Side-chain changes in a minibinder against holo-[acyl-carrier-protein] synthase

The target was holo-[acyl-carrier-protein] synthase from Streptococcus agalactiae serotype V.

Target sequence: MIVGHGIDLQEIEAITKAYERNQRFAERVLTEQELLLFKGISNPKRQMSFLTGRWAAKEAYSKALGTGIGKVNFHDIEILSDDKGAPLITKEPFNGKSFVSISHSGNYAQASVILEEEK

Starting binder: STLAELERTVALGQEVVARLIALEADSRRLYQALKNAVSEAMRLMVRLAEELPDSEFQAIDFRPMFAVDKAFDRIEAQYLANRAANGGGDDDDQ

Predicted complex (target, then binder):
Amino acid sequence: MIVGHGIDLQEIEAITKAYERNQRFAERVLTEQELLLFKGISNPKRQMSFLTGRWAAKEAYSKALGTGIGKVNFHDIEILSDDKGAPLITKEPFNGKSFVSISHSGNYAQASVILEEEK
Amino acid sequence: STLAELERTVALGQEVVARLIALEADSRRLYQALKNAVSEAMRLMVRLAEELPDSEFQAIDFRPMFAVDKAFDRIEAQYLANRAANGGGDDDDQ
């Protein structure tokens, strides 16, 4: 049973401005393993797209979870890649199945998260 | 406003950091509150980047916000090390 669905659309330029003010921004948004992937991207546009995509995915996850207690912390969610290069959630607070999709177009990244619980 | 909300969020983080150091207390509730505050501060910074003209965004002093974030790194490391030393449990939430 699907118990949550969230989507987030995030302007890459806004993320870039935040990161350029202080690189600790990326360290707070990304887990240690995600930060390693981020630092390994040599093309600056792709690097900012990666950061924005992970931001959008974590925001979408928080919306899908829909907690009235508070927002999900960025380090509580980790999104790496599976063996086909698709985004794979490897750390999360939800105890069930989760699905994430990340898309980029122009100056935006978009993510969708679906949470599924066993009946 | 978003800027006013960010300033309140940073002040909360600074207060919690100081109290944790002074009391030498290890509280899961306080740790979670600070963890959430640093995440919310990042969200508000991005919103400010979206809402403000470049010149106004660049004029904001984010140094206090990142000082709280840096302090949280040290507090988190100590909190997690204390849990590992006391229990050695597999149930660590990072």

All structures and outcomes here came from computational prediction rather than measurement, and real binding may differ.

1. The loop change p.Ile60Trp was predicted to be neutral, so the starting design remained the current lead. Either residue hydrogen-bonded to target Arg21 through its backbone, which probably explains why a much larger side chain made little difference.

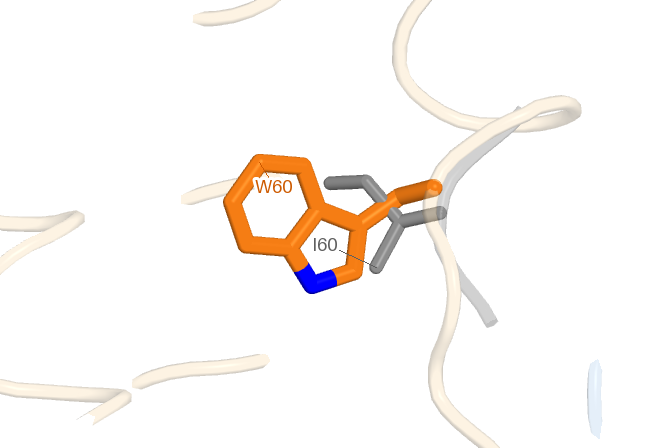
The p.Ile60Trp site, with the old side chain gray and the new one orange; target residues, blue in other close-ups, are too distant to appear. Only one of the repeated predictions is pictured each time, with dashes for its possible hydrogen bonds; the text goes by what most predictions agree on, which may be fewer bonds.

2. Combining p.Glu40Asp in helix 2 with p.Glu76Tyr in helix 4 decreased predicted affinity. The glutamates had only grazed target Lys71 and Arg28, respectively, and their replacements made no stable contact. Binder Lys35 also lost its salt bridge to target Asp76. That loss, or weaker attraction to the basic residues, may have been responsible.

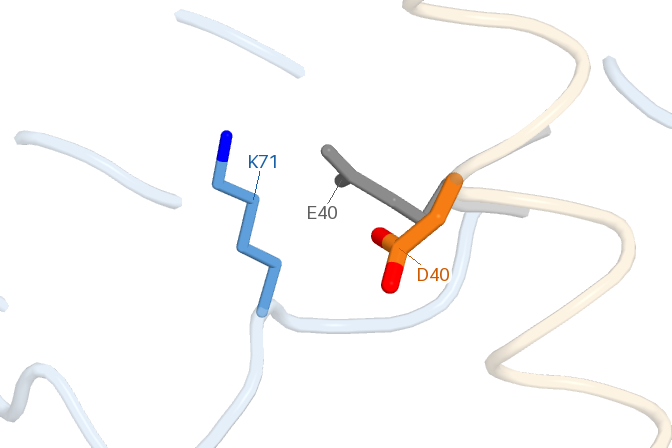
The p.Glu40Asp change beside target Lys71.

3. With p.Ser39Asp in helix 2, the mutant was predicted to bind more tightly and became the current lead. Aspartate kept serine's hydrogen bond to target Asn73 and its packing against Asn73 and Phe74, and added a hydrogen bond to the Phe74 backbone. A carboxylate is a good partner for a backbone NH, which plausibly explains the gain. Binder Gln32 also gained a hydrogen bond to target Asn73, while binder Arg43 lost one to the backbone of target Val72.

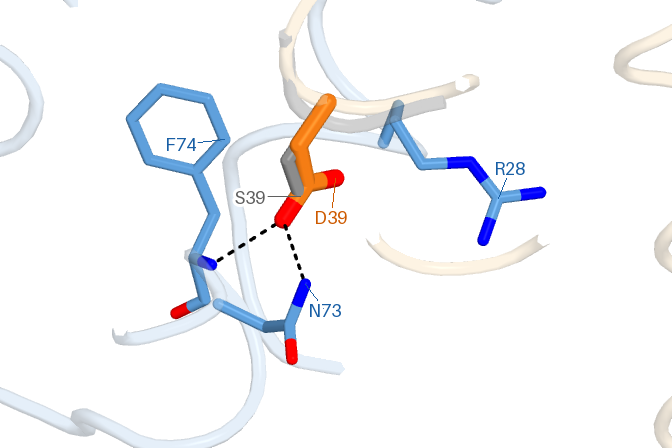
The p.Ser39Asp change with target Arg28, Asn73 and Phe74.

4. The pair p.Val46Phe (helix 2) and p.Phe66Ile (helix 4) came out far behind in the prediction. Valine had nestled against target Ile15, Phe25 and Trp55; phenylalanine gave up Phe25 and reached Gln10 and Ala14, and binder Glu50 lost its hydrogen bond to that glutamine. At position 66, isoleucine kept target Asn22 but lost Arg24 and Phe25. Either change could have spoiled the fit around this hydrophobic patch.

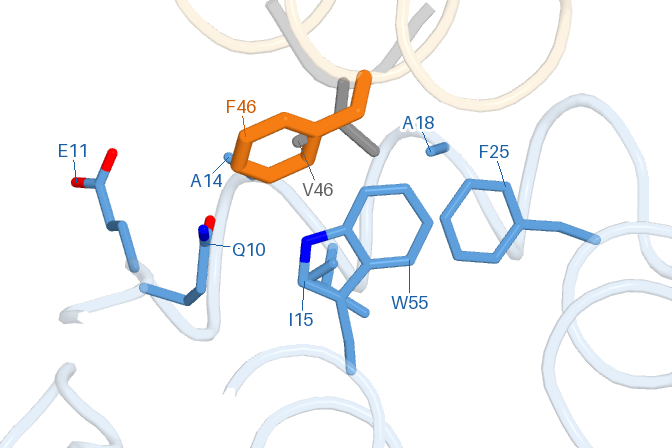
The p.Val46Phe change among target residues including Gln10, Ala14, Ile15, Phe25 and Trp55.

5. Predicted affinity increased with p.Arg63Asp and p.Lys70Glu, both in helix 4, and the pair was carried forward. Position 63 had no lasting target contact in either form, and position 70 lay against target Arg24 before and after. No new salt bridge appeared, so the benefit may have come from reducing positive charge near an arginine-rich surface.

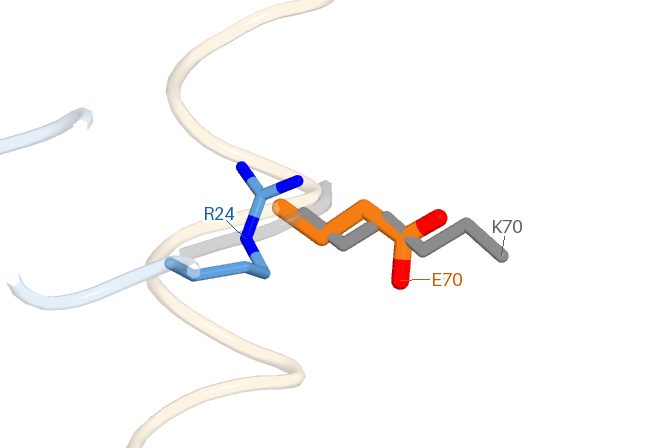
The p.Lys70Glu change next to target Arg24.

6. A mutant carrying p.Met45Phe in helix 2 and p.Asp61Gln in a loop was predicted to bind more weakly. Phenylalanine retained methionine's contacts with target Ala18 and Arg21 and added Phe25, while position 61 lost a marginal contact with Arg21. The contacts did not clearly explain the decline, though removing an acid near that arginine could have contributed.

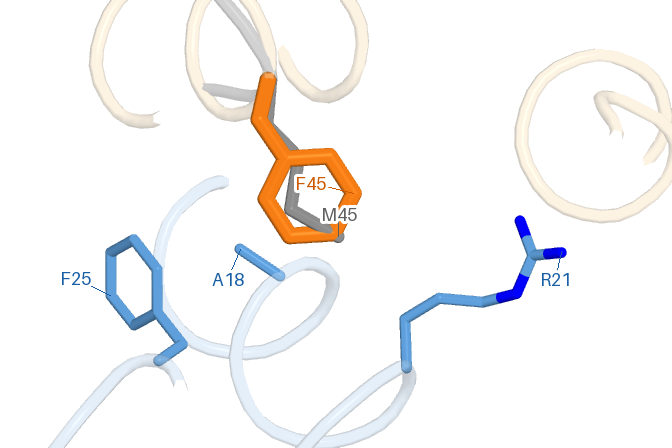
The p.Met45Phe change with target Ala18, Arg21 and Phe25.

7. Together, p.Gln32Met (helix 2) and p.Phe62Arg (helix 4) were predicted to be strongly deleterious. Methionine lost glutamine's hydrogen bond to target Asn73. The new arginine still lay against target Arg21, as phenylalanine had, and even bonded to its backbone, but it brought two positive charges together. Repulsion and the weakened Asn73 network were both plausible causes.

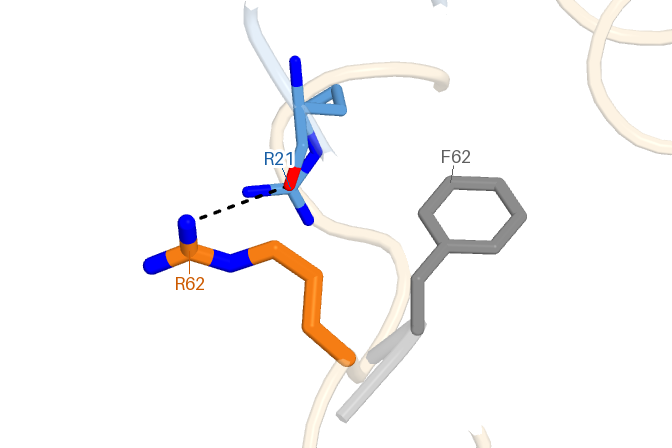
The p.Phe62Arg change beside target Arg21.

8. The helix 2 changes p.Val38Gln and p.Met42Tyr came out behind in the prediction. Glutamine largely surrendered valine's packing against target Arg28. Tyrosine kept methionine's contacts with target Phe25 and Arg28, but binder Phe66 lost target Arg24 and Phe25. Poorer packing may have been the cost, though neither change was tested alone.

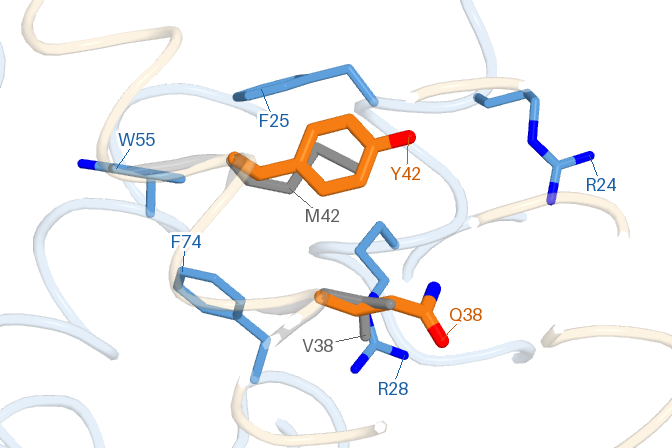
The p.Met42Tyr and p.Val38Gln changes with target Arg24, Phe25, Arg28, Trp55 and Phe74.

9. With p.Asn36Asp in helix 2 and p.Asp73Gln in helix 4, predicted affinity decreased. Position 36 kept its contact with target Lys71 and its hydrogen bond to target Asn73. Binder position 73, however, lost salt bridges to target Arg24 and Arg28. That seemed the likelier cause, even though glutamine also removed a like-charge approach to target Glu27.

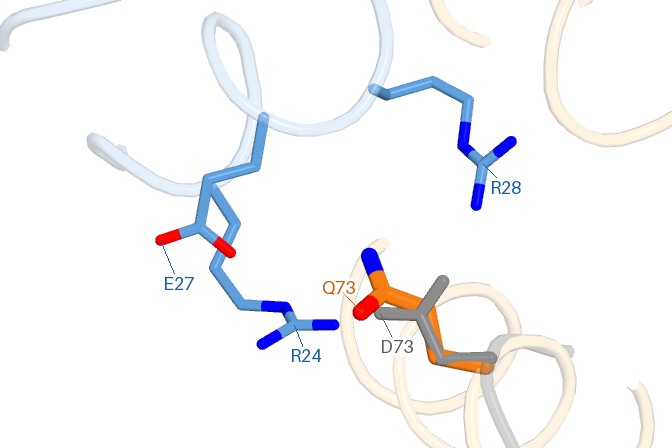
The p.Asp73Gln change with target Arg24, Glu27 and Arg28.

10. Pairing p.Asn36Asp with the loop change p.Glu24Gly gave a mutant predicted to bind much more tightly, and it became the current lead. Binder Asp36 kept the hydrogen bond to target Asn73 and rested against Gly70 instead of Lys71. Binder position 24 had no persistent target contact either way. These small shifts did not explain so large a gain; glycine may have eased the loop's geometry, but neither change could be credited alone.

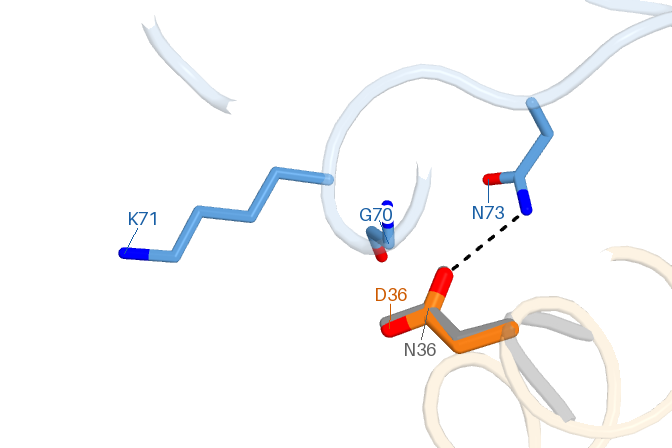
The p.Asn36Asp change with target Gly70, Lys71 and Asn73.

11. Predicted affinity decreased sharply with p.Phe57Lys (helix 3) and p.Asp69Glu (helix 4). Phenylalanine had packed against target Lys17 and Arg21, whose long aliphatic stems suit a nonpolar partner; lysine replaced that packing with a positive charge near Lys17. Binder Glu69 kept the salt bridge to target Arg28, lost the one to Arg24 and gained a hydrogen bond to Asn22. The exchange at position 57 looked the more damaging.

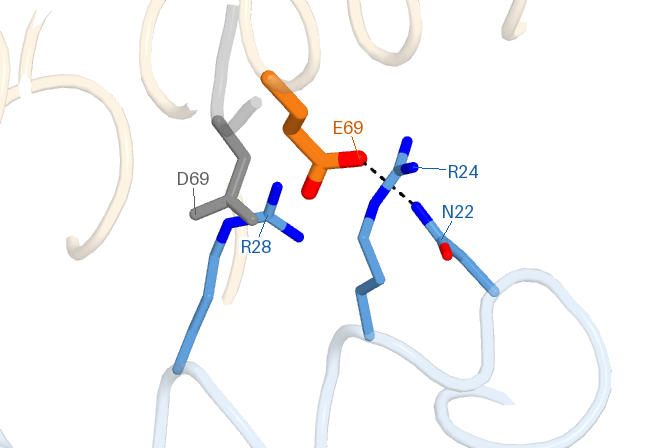
The p.Asp69Glu change with target Asn22, Arg24 and Arg28.

12. On its own, p.Glu70Ser in helix 4 left predicted affinity about the same, and Glu70 stayed. Serine only brushed target Arg24, where glutamate had packed against it. This suggested that the gain in mutant 5 owed more to removing lysine, or to the change at position 63, than to glutamate itself.

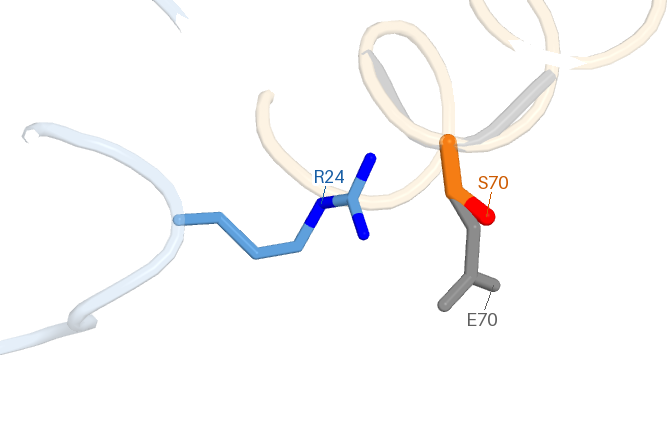
The p.Glu70Ser change beside target Arg24.

13. The helix 2 neighbors p.Lys35Arg and p.Asp36Ser were predicted to be neutral together and were not kept. Arginine preserved the salt bridge to target Asp76 and added a hydrogen bond to target Asn73, while serine lost aspartate's bond to Asn73 and its contact with Gly70. The effects may have cancelled, or both may have been small.

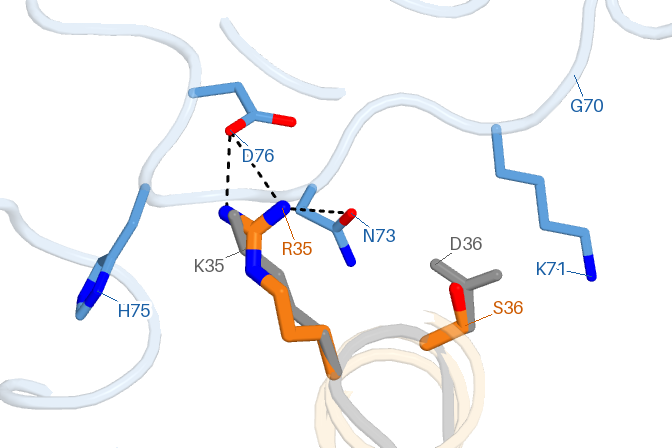
The p.Lys35Arg and p.Asp36Ser changes with target Gly70, Lys71, Asn73, His75 and Asp76.

14. The mutant with p.Phe57Arg in helix 3 and p.Phe62Asp in helix 4 was predicted to bind far more weakly. It could not be placed reliably on the target, so its contacts were unknown. Both phenylalanines had lain against target Arg21, and Phe57 against target Lys17 too, so charged replacements presumably removed an important nonpolar anchor.

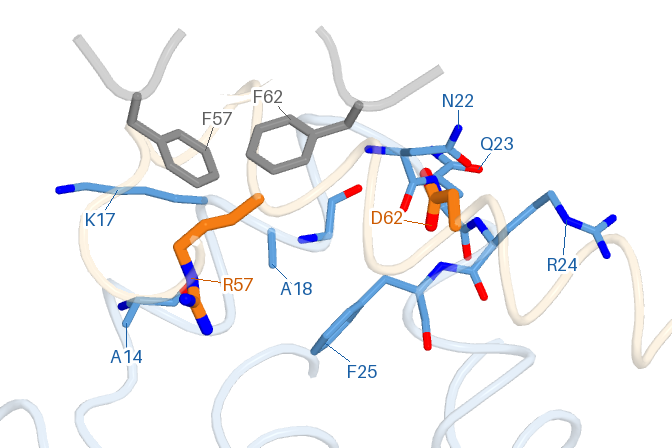
The p.Phe57Arg and p.Phe62Asp mutant laid onto the current lead's pose, with target residues including Lys17, Ala18, Asn22 and Phe25.

15. Introducing p.Asp39Val (helix 2) with p.Gln58Asp (helix 3) was predicted to be deleterious. Valine still touched target Asn73 and Phe74 but could not make aspartate's hydrogen bonds, and binder Asp36 also lost its bond to Asn73. Position 58 stayed at the fringe of target Arg21, making the lost polar network the likelier explanation.

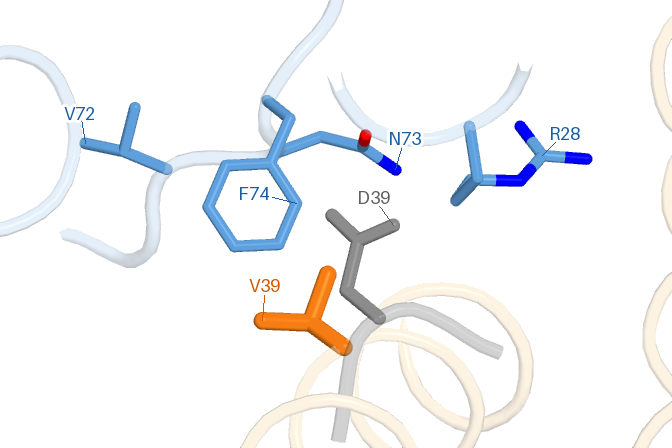
The p.Asp39Val change with target Arg28, Val72, Asn73 and Phe74.

16. The single change p.Asp69Ser in helix 4 came out level in the prediction, so Asp69 was retained. Salt bridges to target Arg24 and Arg28 gave way to a hydrogen bond with Arg28. Binder Glu70 formed its own salt bridge to target Arg24, which may have compensated.

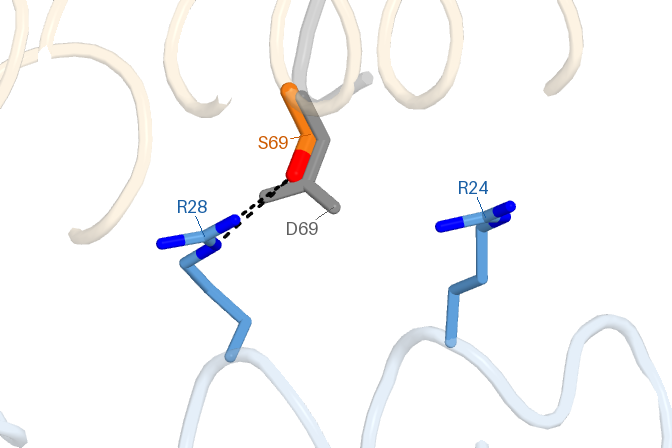
The p.Asp69Ser change with target Arg24 and Arg28.

17. With p.Ile60Arg in the loop and p.Phe66Leu in helix 4, predicted affinity decreased greatly. Position 60 kept its backbone bond to target Arg21, although it now added positive charge. Leucine, like isoleucine earlier, touched target Asn22 but lost Arg24 and Phe25. Both results hinted that a branched aliphatic side chain was a poor substitute for the ring, though each involved a second change.

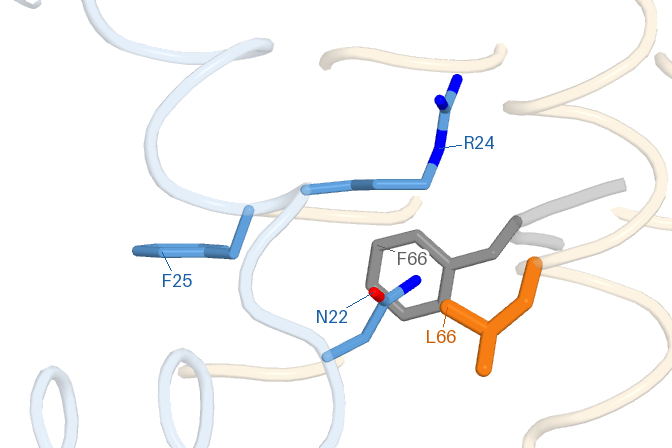
The p.Phe66Leu change with target Asn22, Arg24 and Phe25.

18. The helix 2 combination of p.Asp36Asn and p.Met42Trp was predicted to bind about as tightly as the current lead and was not adopted. Asparagine kept the bond to target Asn73 but lost Gly70. Tryptophan held methionine's contacts with target Phe25 and Arg28 and extended to Asn22 and Arg24. Binder Phe66 shifted from target Arg24 and Phe25 to Arg21, so the indole may have covered the vacated surface more fully than tyrosine had in mutant 8.

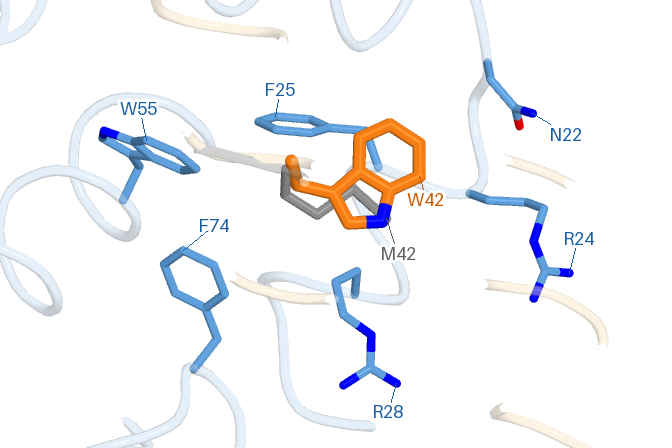
The p.Met42Trp change with target Asn22, Arg24, Phe25, Arg28, Trp55 and Phe74.

The best design overall was mutant 10, predicted to bind much more tightly than the start and with a confidently modelled interface. It carried p.Glu24Gly, p.Asn36Asp, p.Ser39Asp, p.Arg63Asp and p.Lys70Glu.

Final binder: STLAELERTVALGQEVVARLIALGADSRRLYQALKDAVDEAMRLMVRLAEELPDSEFQAIDFDPMFAVDEAFDRIEAQYLANRAANGGGDDDDQ

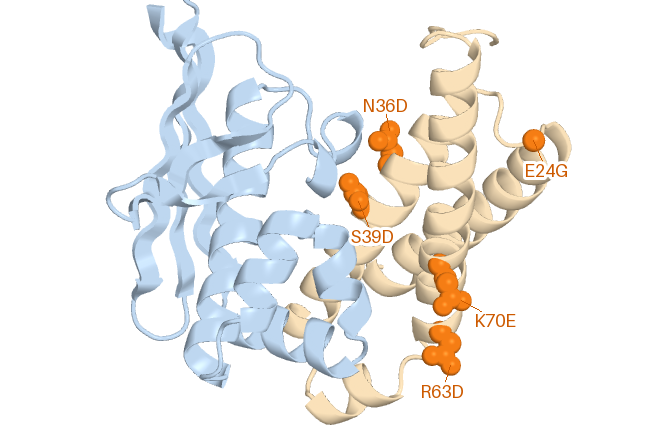
The whole final complex, with the target pale blue, the binder pale orange and side chains that differ from the start as orange spheres.

Against this target, the predictions favored a nonpolar center with polar and acidic flanks. In the center, they favored a compact Val46 against target Ile15, Phe25 and Trp55, an aromatic ring at binder position 66, and Phe57 and Phe62 along target Lys17 and Arg21. Binder position 42 appeared to accept methionine or tryptophan. Most of these preferences were inferred from paired changes.

On one flank, the best-isolated preference was for binder Asp39, which hydrogen-bonded to target Asn73 and the Phe74 backbone, alongside polar residues at binder positions 32 and 36 and a basic one at 35. On the other, the predictions favored an acidic helix 4, probably Asp73 in particular, facing target Arg24 and Arg28, although binder positions 69 and 70 each tolerated serine. They argued against charges in place of Phe57 or Phe62, extra bulk at 46, branched aliphatic residues at 66, and a side chain unable to hydrogen-bond at 39.